Side-chain replacements in an antibody against a TonB C-terminal domain-containing protein

A site that mixes charged and aliphatic side chains poses a chemical problem: a binder must cover the nonpolar groups while compensating the charges for the water it displaces. Here such a surface spans strands and adjoining segments of a TonB C-terminal domain-containing protein from an Acidobacteriota bacterium, and the binder is an antibody Fv.

Target sequence: MSNPFFSKPLRFFALAACVVGLSLLSHADDAVRKVKVRVSPQYPELARKMNISGSVKLELLITANGQVKNVKTLGGHPLLIDAAQSAVKQWKYESGQEGIEIVEIRFSNGN

Starting antibody: VH: QVQLQQSGADLVRPGASVKLSCTASGFTFRLYKMHWVKQRPEQGLEWIGRIKPGNGNTKYAPKFQDKATLTADTSSNTAYLQLSSLTSEDTAVYYCGRITSLGSWGQGTTLTVSS VL: DIVMTQSQKLMSTSVGDRVSITCKASQIIDERLAWYQQKPGQSPKPLIYLASSRHTGVPDRFTGSGSGTDFTLTINNVQSDDLADYFCLQSKSYPLTFGAGTKLELK

Computed backbone of the complex, before any changes:
């Protein structure tokens, strides 16, 4: 079954639609991948009681469909890290290429 | 500790091509965009382009579209900037870096194009 | 292309002063602005990302502010070590573009 002319227009049209879709996503991407759904961290009760504040810096591995696949802590107070990680695991990014994003999660003044 | 070690200074003739290198350590190279920047005293900092080492995808500033070629080798953690058809306008310091994230810059490579 | 304008090319100051360096984008870039410090013979050093977030190791006397098109780097209690060139960079749209720089020098 090697009749490329019969199926070429439909396959090319479908391929063109896929290519146009991929081109639009790639062309529309900015230099920093956009967060679509952002979840705020819960201030840990012990950190509040001890007046612990500061920021947690996280390295996120974001999948092509925008899921946070992996979270690596770059720095932050031990009492704040888990809350920051739990929040960013619920984030959703716009679709794009798999890659790394760096975020800073700030905790100030006891909440 | 993130480090970006760039190749040494180079002196080349007009019309030649040159390939500058940037070797990364201390991070997962294939996952971070690598940017290249040109600096001349009178022209400031000019973004050349960036490459995604994991799949070779590139973006270039229009001014550099026909001048620069970005490549990367994930087996050696090295990004490359090739400059073609060199002229005196290509005399500059060239930096590599992860400049749009919590980033580091390489130390710079001085390129001199002279007859 | 988005043009980044630093209207102050040169600023003279004294140790202990507060200085503000401005950067204006020709289009809305939201908070996608970074500030860099560069001293002679050195590579640029990151100071601020996302308009207002300090990079690791940057003293808290450096603050960034603004969004949209108008951005400011403020240096409180200027130290002699702060004498350098300062550049903004927009990262909203390709091509990425830098401001022309502001040199900070002692009176």
């Amino acid at each position: 079954m090697s009749n490329p002319f019969f199926s070429k227009p439909l396959r090319f049209f479908a391929l063109a639609a896929c290519v146009v879709g991929l081109s639009l996503l790639s062309h529309a991407d900015d230099a920093v991948r956009k967060v679509k759904v952002r979840v705020s961290p819960q201030y840990p009760e012990l950190a509040r009681k001890m007046n612990i504040s500061g920021s947690v810096k996280l390295e996120l591995l974001i999948t092509a469909n925008g899921q946070v696949k992996n979270v690596k802590t770059l720095g932050g107070h031990p009492l704040l890290i888990d809350a920051a990680q739990s929040a960013v695991k619920q984030w959703k990014y716009e679709s794009g290429q798999e890659g790394i994003e760096i975020v800073e999660i700030r905790f100030s003044n006891g909440n | 500790q993130v480090q970006l070690q760039q190749s040494g200074a180079d002196l080349v003739r007009p019309g030649a091509s040159v390939k500058l290198s940037c070797t990364a350590s201390g991070f997962t190279f294939r996952l971070y965009k690598m940017h290249w920047v040109k600096q001349r005293p009178e022209q400031g900092l000019e973004w050349i382009g960036r490459i995604k080492p994991g799949n070779g995808n590139t973006k270039y500033a229009p001014k550099f579209q026909d001048k620069a070629t970005l490549t990367a080798d994930t087996s050696s953690n090295t990004a490359y900037l090739q400059l073609s058809s060199l002229t005196s306008e290509d005399t500059a310091v060239y930096y590599c870096g992860r400049i749009t994230s919590l980033g580091s810059w390489g130390q710079g490579t001085t390129l001199t194009v002279s007859s | 292309d988005i043009v980044m304008t630093q209207s102050q090319k040169l600023m003279s100051t004294s140790v202990g002063d507060r200085v503000s360096i401005t950067c204006k984008a020709s289009q809305i870039i939201d908070e996608r602005l970074a500030w860099y410090q560069q001293k002679p013979g050195q590579s640029p050093k990151p100071l601020i990302y996302l308009a207002s977030s300090r990079h690791t190791g940057v003293p808290d006397r450096f603050t960034g502010s603004g969004s949209g098109t108008d951005f400011t780097l403020t240096i409180n209690n200027v130290q002699s070590d702060d004498l350098a060139d300062y550049f903004c960079l927009q990262s909203k749209s390709y091509p990425l573009t830098f401001g022309a720089g502001t040199k900070l020098e002692l009176k």

Every structure and effect described is computed rather than measured. Numbering runs sequentially along each chain, without an antibody scheme. Each mutant is made from, and compared with, the best design so far, called the incumbent.

Initially, heavy-chain CDR-H1 meets target E59, L61 and I100, and CDR-H2 rests against target Q97. Light-chain R32 and Y94 touch target V32 and A31, respectively.

1. The light-chain S53T mutant is set against the incumbent, and its predicted binding is inferior. The serine, in CDR-L2, has no consistent target contact, and the mutant cannot be placed reliably, so contacts do not explain the cost of the added methyl group.

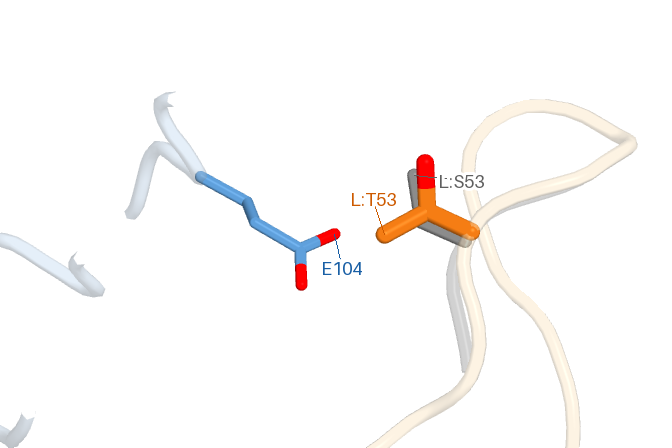
Light-chain S53T near target E104, with the mutant laid onto the earlier pose, the old side chain gray, the new one orange and the target blue. The close-ups each come from a single predicted structure, whose polar contacts are dashed; only those that persist from model to model count as bonds in the text.

2. The expected outcome of heavy-chain Y32N with light-chain S91A is weaker binding. The tyrosine hydrogen-bonds to target E59 and lies against E59 and I100, whereas the serine only grazes target A31 and V32. Asparagine may be too short to substitute, but the pose is uncertain and the replacements cannot be separated.

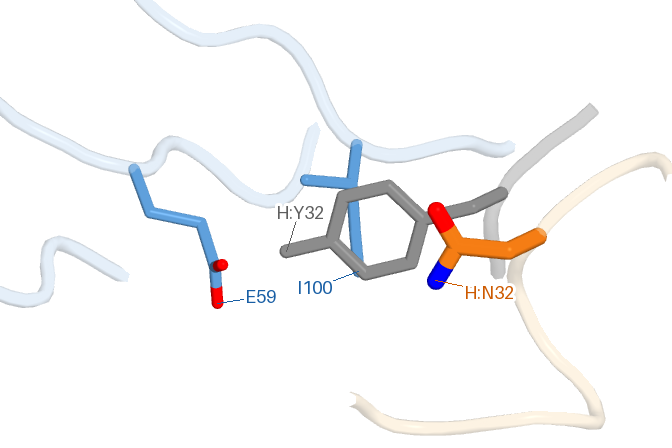
Heavy-chain Y32N with target E59 and I100.

3. For the heavy-chain Y32F mutant, the computed affinity declines. Phenylalanine keeps the ring but lacks the hydroxyl that bonds to target E59. This suggests that the hydrogen bond matters, although no dependable pose confirms it.

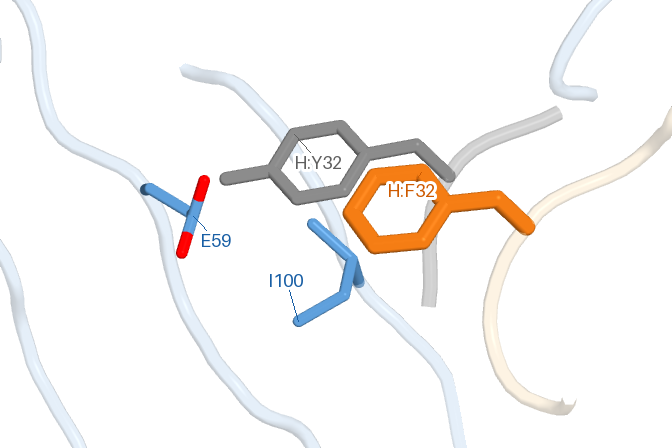
Heavy-chain Y32F beside target E59 and I100.

4. With heavy-chain Y32R, modelled binding suffers. Arginine could in principle pair with target E59, yet no clear arrangement emerges. A flexible cation is probably a poor substitute for a ring that also covers target I100.

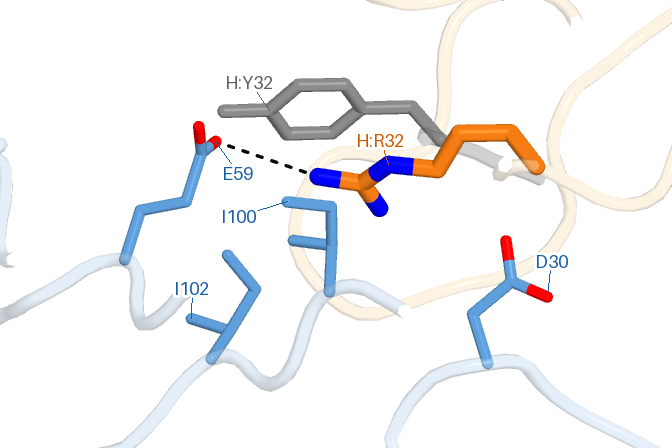
Heavy-chain Y32R among target D30, E59, I100 and I102.

5. Compared with the incumbent, the heavy-chain L31I mutant is predicted to bind less well. The leucine, in CDR-H1, contacts target L61 and forms a backbone hydrogen bond with target I100. Isoleucine is similarly nonpolar, and without a trustworthy pose the loss remains unexplained.

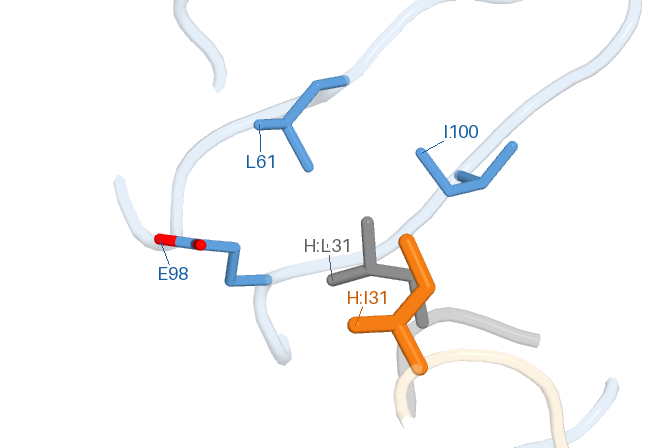
Heavy-chain L31I with target L61, E98 and I100.

6. The outcome of light-chain E31H with S93M is a predicted gain in binding. Neither original residue engages the target consistently. The histidine, in CDR-L1, now lies against target E104 and R106 and hydrogen-bonds to both, while the methionine, in CDR-L3, covers target D29 and D30. Nearby, light-chain K92 gains a salt bridge to target D30, and light-chain K92 and Y94 form backbone hydrogen bonds with target A31 and D29, respectively. Removing a carboxylate near target E104 may relieve repulsion, and methionine may help seat its loop, but neither can be credited alone. Both are carried forward.

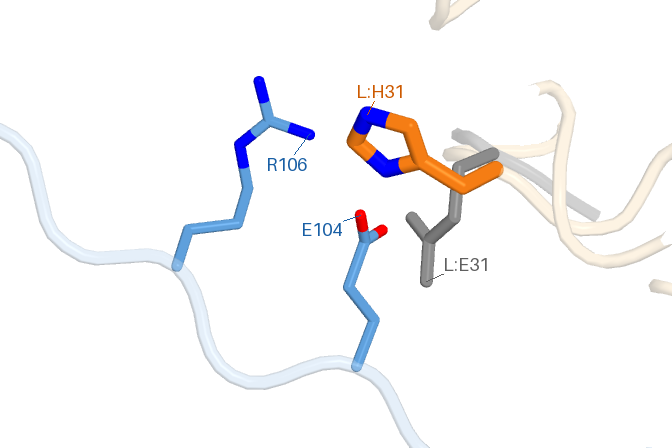
Light-chain E31H with target E104 and R106, the old binder laid onto the new pose.

7. For the mutant combining heavy-chain L31F and light-chain Y94F, predicted affinity declines sharply. In the incumbent, the leucine touches target L61 and E98, and the tyrosine lies along target D29, D30 and A31. The mutant has no reliable pose, and either replacement, or both, could be responsible.

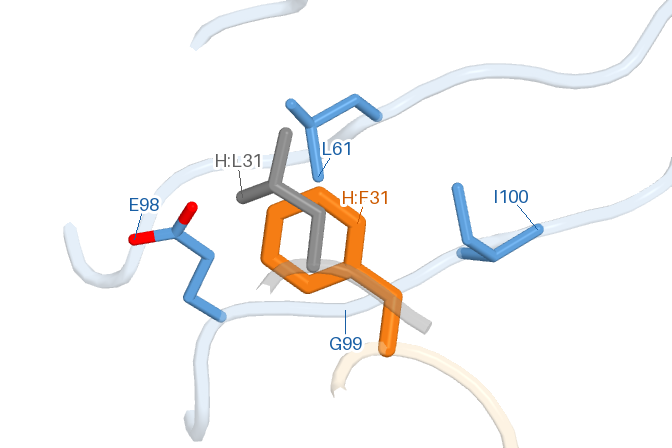
Heavy-chain L31F near target L61, E98, G99 and I100.

8. In the case of light-chain Y94W, computed binding suffers. The backbone hydrogen bond moves from target D29 to S26, and the indole meets target H27, A28 and D30. As the pose shifts, heavy-chain R50 gains a salt bridge to target D30, but heavy-chain L31 and K33 lose their bonds to target I100, A31 and E101. The larger ring seems to win contacts at the expense of CDR-H1.

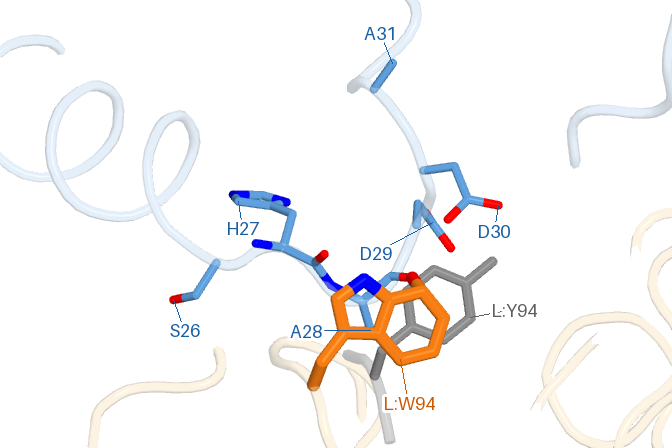
Light-chain Y94W along target S26 through A31.

9. Set against the incumbent, the light-chain K92D mutant has far inferior predicted binding. The lysine's salt bridge to target D30 becomes impossible, and no convincing pose remains. Repulsion between the new aspartate and target D29 and D30 is a plausible cause.

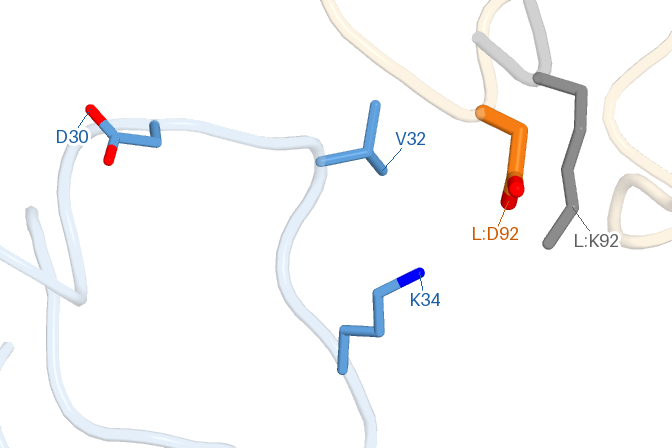
Light-chain K92D with target D30, V32 and K34.

10. The modelled outcome of heavy-chain K59R is reduced binding. The lysine, in CDR-H2, forms a salt bridge with target D29, whereas arginine finds no lasting contact despite its equal charge. Light-chain hydrogen bonds to target K57 and I102 also disappear.

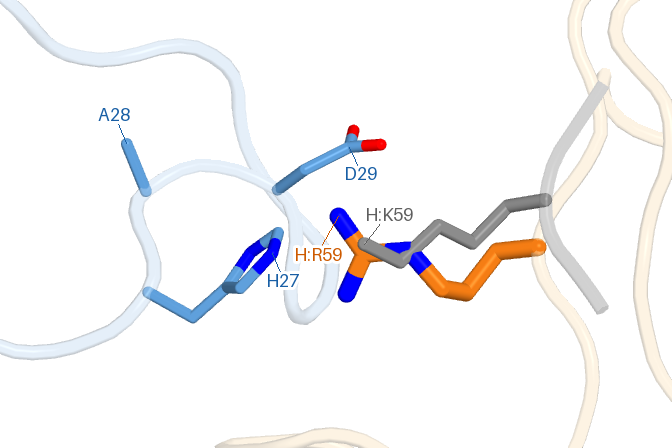
Heavy-chain K59R near target H27, A28 and D29.

11. For the light-chain S53W mutant, expected affinity declines. In the incumbent, the serine now hydrogen-bonds to target K57. Tryptophan spreads over target S55, K57 and E104 and bonds to E104 instead, while light-chain S52 loses its bond to target K57 and heavy-chain K33 its salt bridge to target E101. Broader coverage apparently fails to repay these polar losses.

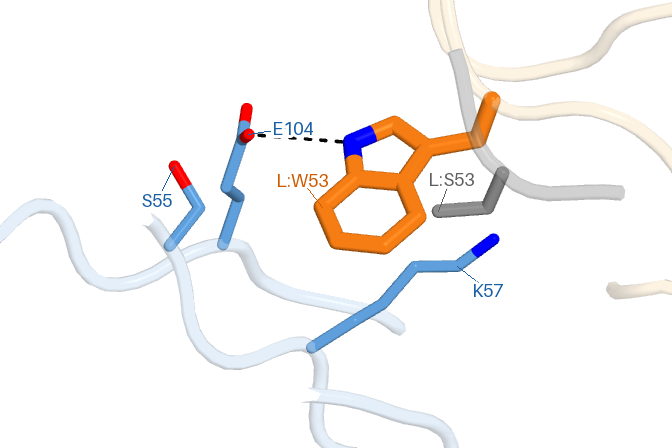
Light-chain S53W with target S55, K57 and E104.

12. With heavy-chain G54V, predicted binding suffers severely. The glycine only brushes target Q97, and the mutant's placement is unresolved. Contacts explain little, though CDR-H2 may need a backbone conformation that valine disfavors.

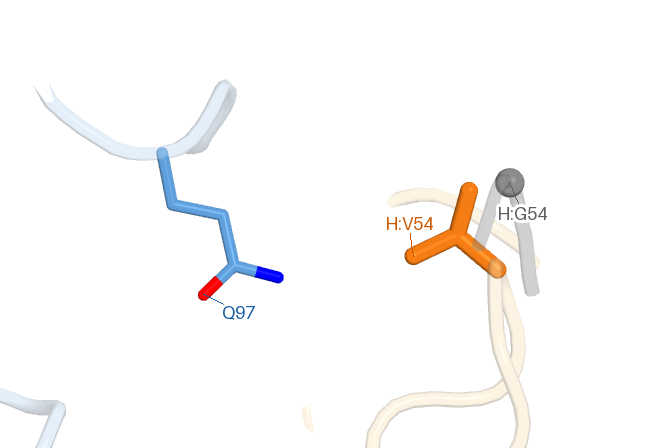
Heavy-chain G54V beside target Q97.

13. The heavy-chain K52Y mutant is compared with the incumbent, and its computed binding is superior. The lysine scarcely reaches target Q97, whereas tyrosine rests against it, plausibly because a flat ring suits the glutamine side chain. Light-chain Y49 also gains contact with target K57. Heavy-chain N55 leaves target Q97, and heavy-chain K33 and light-chain H31 lose hydrogen bonds to target A31 and E104, respectively. The replacement is retained.

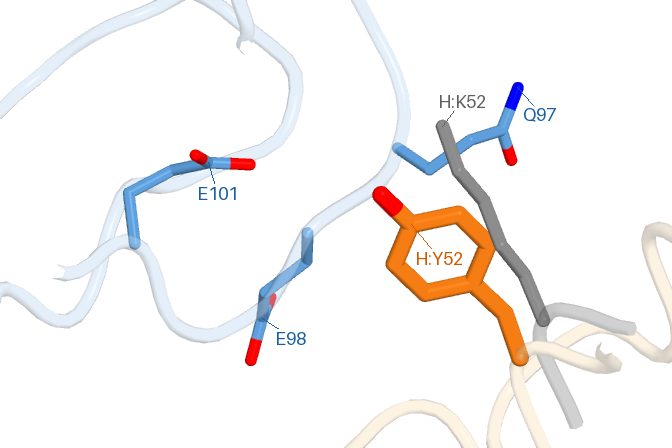
Heavy-chain K52Y with target Q97, E98 and E101.

14. The outcome of light-chain S53N with Y94N is a large predicted loss of binding. The first asparagine gives up the hydrogen bond to target K57, and the second loses the backbone bond to target D29, merely skimming A28 and D30. The antibody shifts, and heavy-chain L102 parts from target L74. Each replacement's share is unknown.

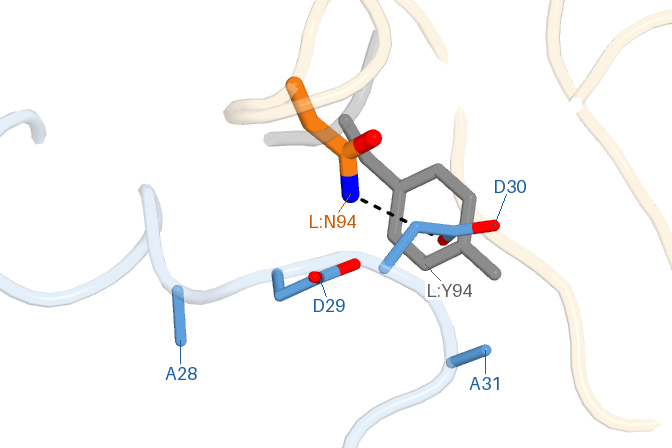
Light-chain Y94N along target A28, D29, D30 and A31.

15. For the light-chain Y94V mutant, modelled affinity holds steady, and the incumbent stays. Valine keeps only the contact with target A31, and light-chain K92 loses its salt bridge to target D30. Neither that bridge nor the aromatic ring therefore appears indispensable.

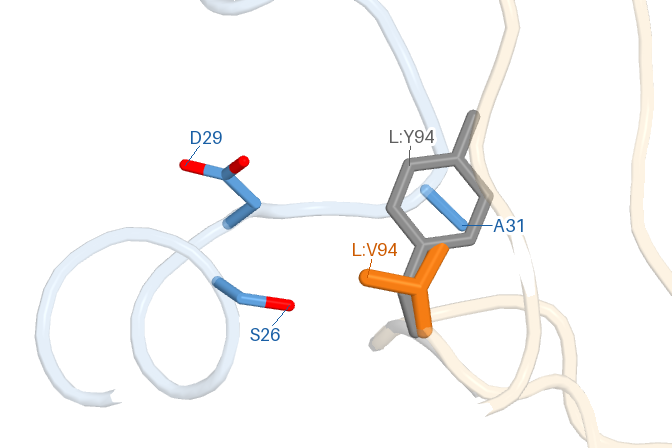
Light-chain Y94V with target S26, D29 and A31, the old binder laid onto the new pose.

16. When heavy-chain Y32R is made in the present incumbent, computed binding suffers greatly. The tyrosine still engages target E59 and I100, and arginine again yields no credible pose. Gains elsewhere do not seem to relax this requirement.

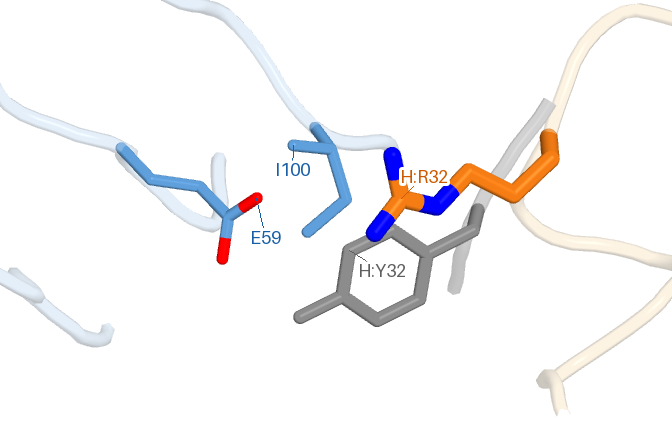
Heavy-chain Y32R beside target E59 and I100.

17. Set against the incumbent, the heavy-chain L31W mutant is indistinguishable in predicted binding and is not adopted. Tryptophan preserves the contact with target L61 and the backbone bond to I100, while its packing moves from target E98 to I100. Heavy-chain L102 loses touch with target L74, perhaps offsetting any benefit.

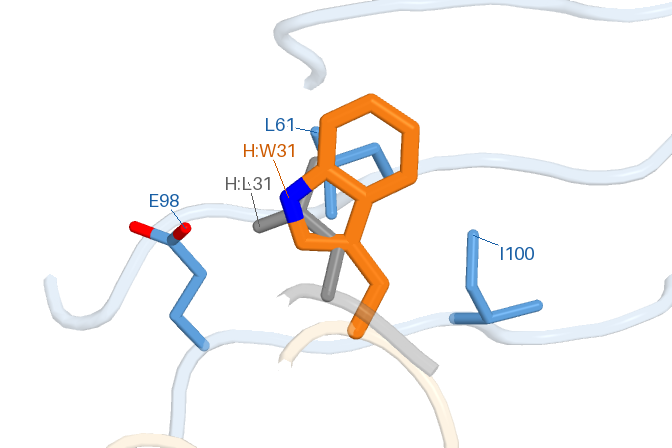
Heavy-chain L31W with target L61, E98 and I100.

18. The outcome of heavy-chain L31V is a computed gain in binding, and the replacement is kept. Valine likewise retains target L61 and the backbone bond and exchanges target E98 for I100, but without losses elsewhere. Its compact side chain may fit this aliphatic pair more closely.

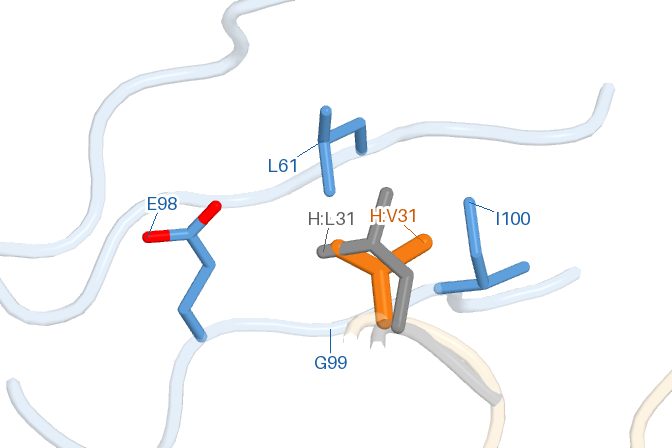
Heavy-chain L31V near target L61, E98, G99 and I100.

The best design carries heavy-chain L31V and K52Y with light-chain E31H and S93M. Its interface is modelled confidently, and its predicted binding is far better than that of the starting antibody.

Final antibody: VH: QVQLQQSGADLVRPGASVKLSCTASGFTFRVYKMHWVKQRPEQGLEWIGRIYPGNGNTKYAPKFQDKATLTADTSSNTAYLQLSSLTSEDTAVYYCGRITSLGSWGQGTTLTVSS VL: DIVMTQSQKLMSTSVGDRVSITCKASQIIDHRLAWYQQKPGQSPKPLIYLASSRHTGVPDRFTGSGSGTDFTLTINNVQSDDLADYFCLQSKMYPLTFGAGTKLELK

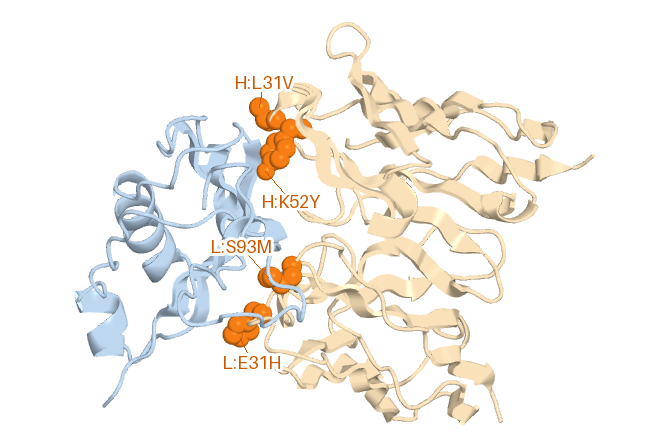
The final complex, with the target pale blue, the antibody pale orange and the side chains that differ from the start as orange spheres.

On the heavy chain, the predictions favor tyrosine at position 32, offering a hydroxyl to target E59 and a ring to I100, and valine at 31 against target L61 and I100. Size alone does not explain the latter preference, since tryptophan is tolerated while isoleucine, in the starting antibody, is not. Heavy-chain position 52 favors tyrosine over lysine against target Q97 and E98, while heavy-chain K33 supplies a cation for target E101 and heavy-chain L102 a nonpolar partner for target L74 and I102.

On the light chain, the predictions favor serine at 53 to hydrogen-bond with target K57, supported by packing from light-chain Y49 and L50. They also favor histidine at 31 and methionine at 93, tested only together, and a CDR-L3 backbone bonded to target D29 and A31. They argue against an acid at light-chain 92, tryptophan at light-chain 53 or 94, and valine in place of heavy-chain G54. Even conservative replacements, such as heavy-chain Y32F and K59R, carry a predicted cost on this surface.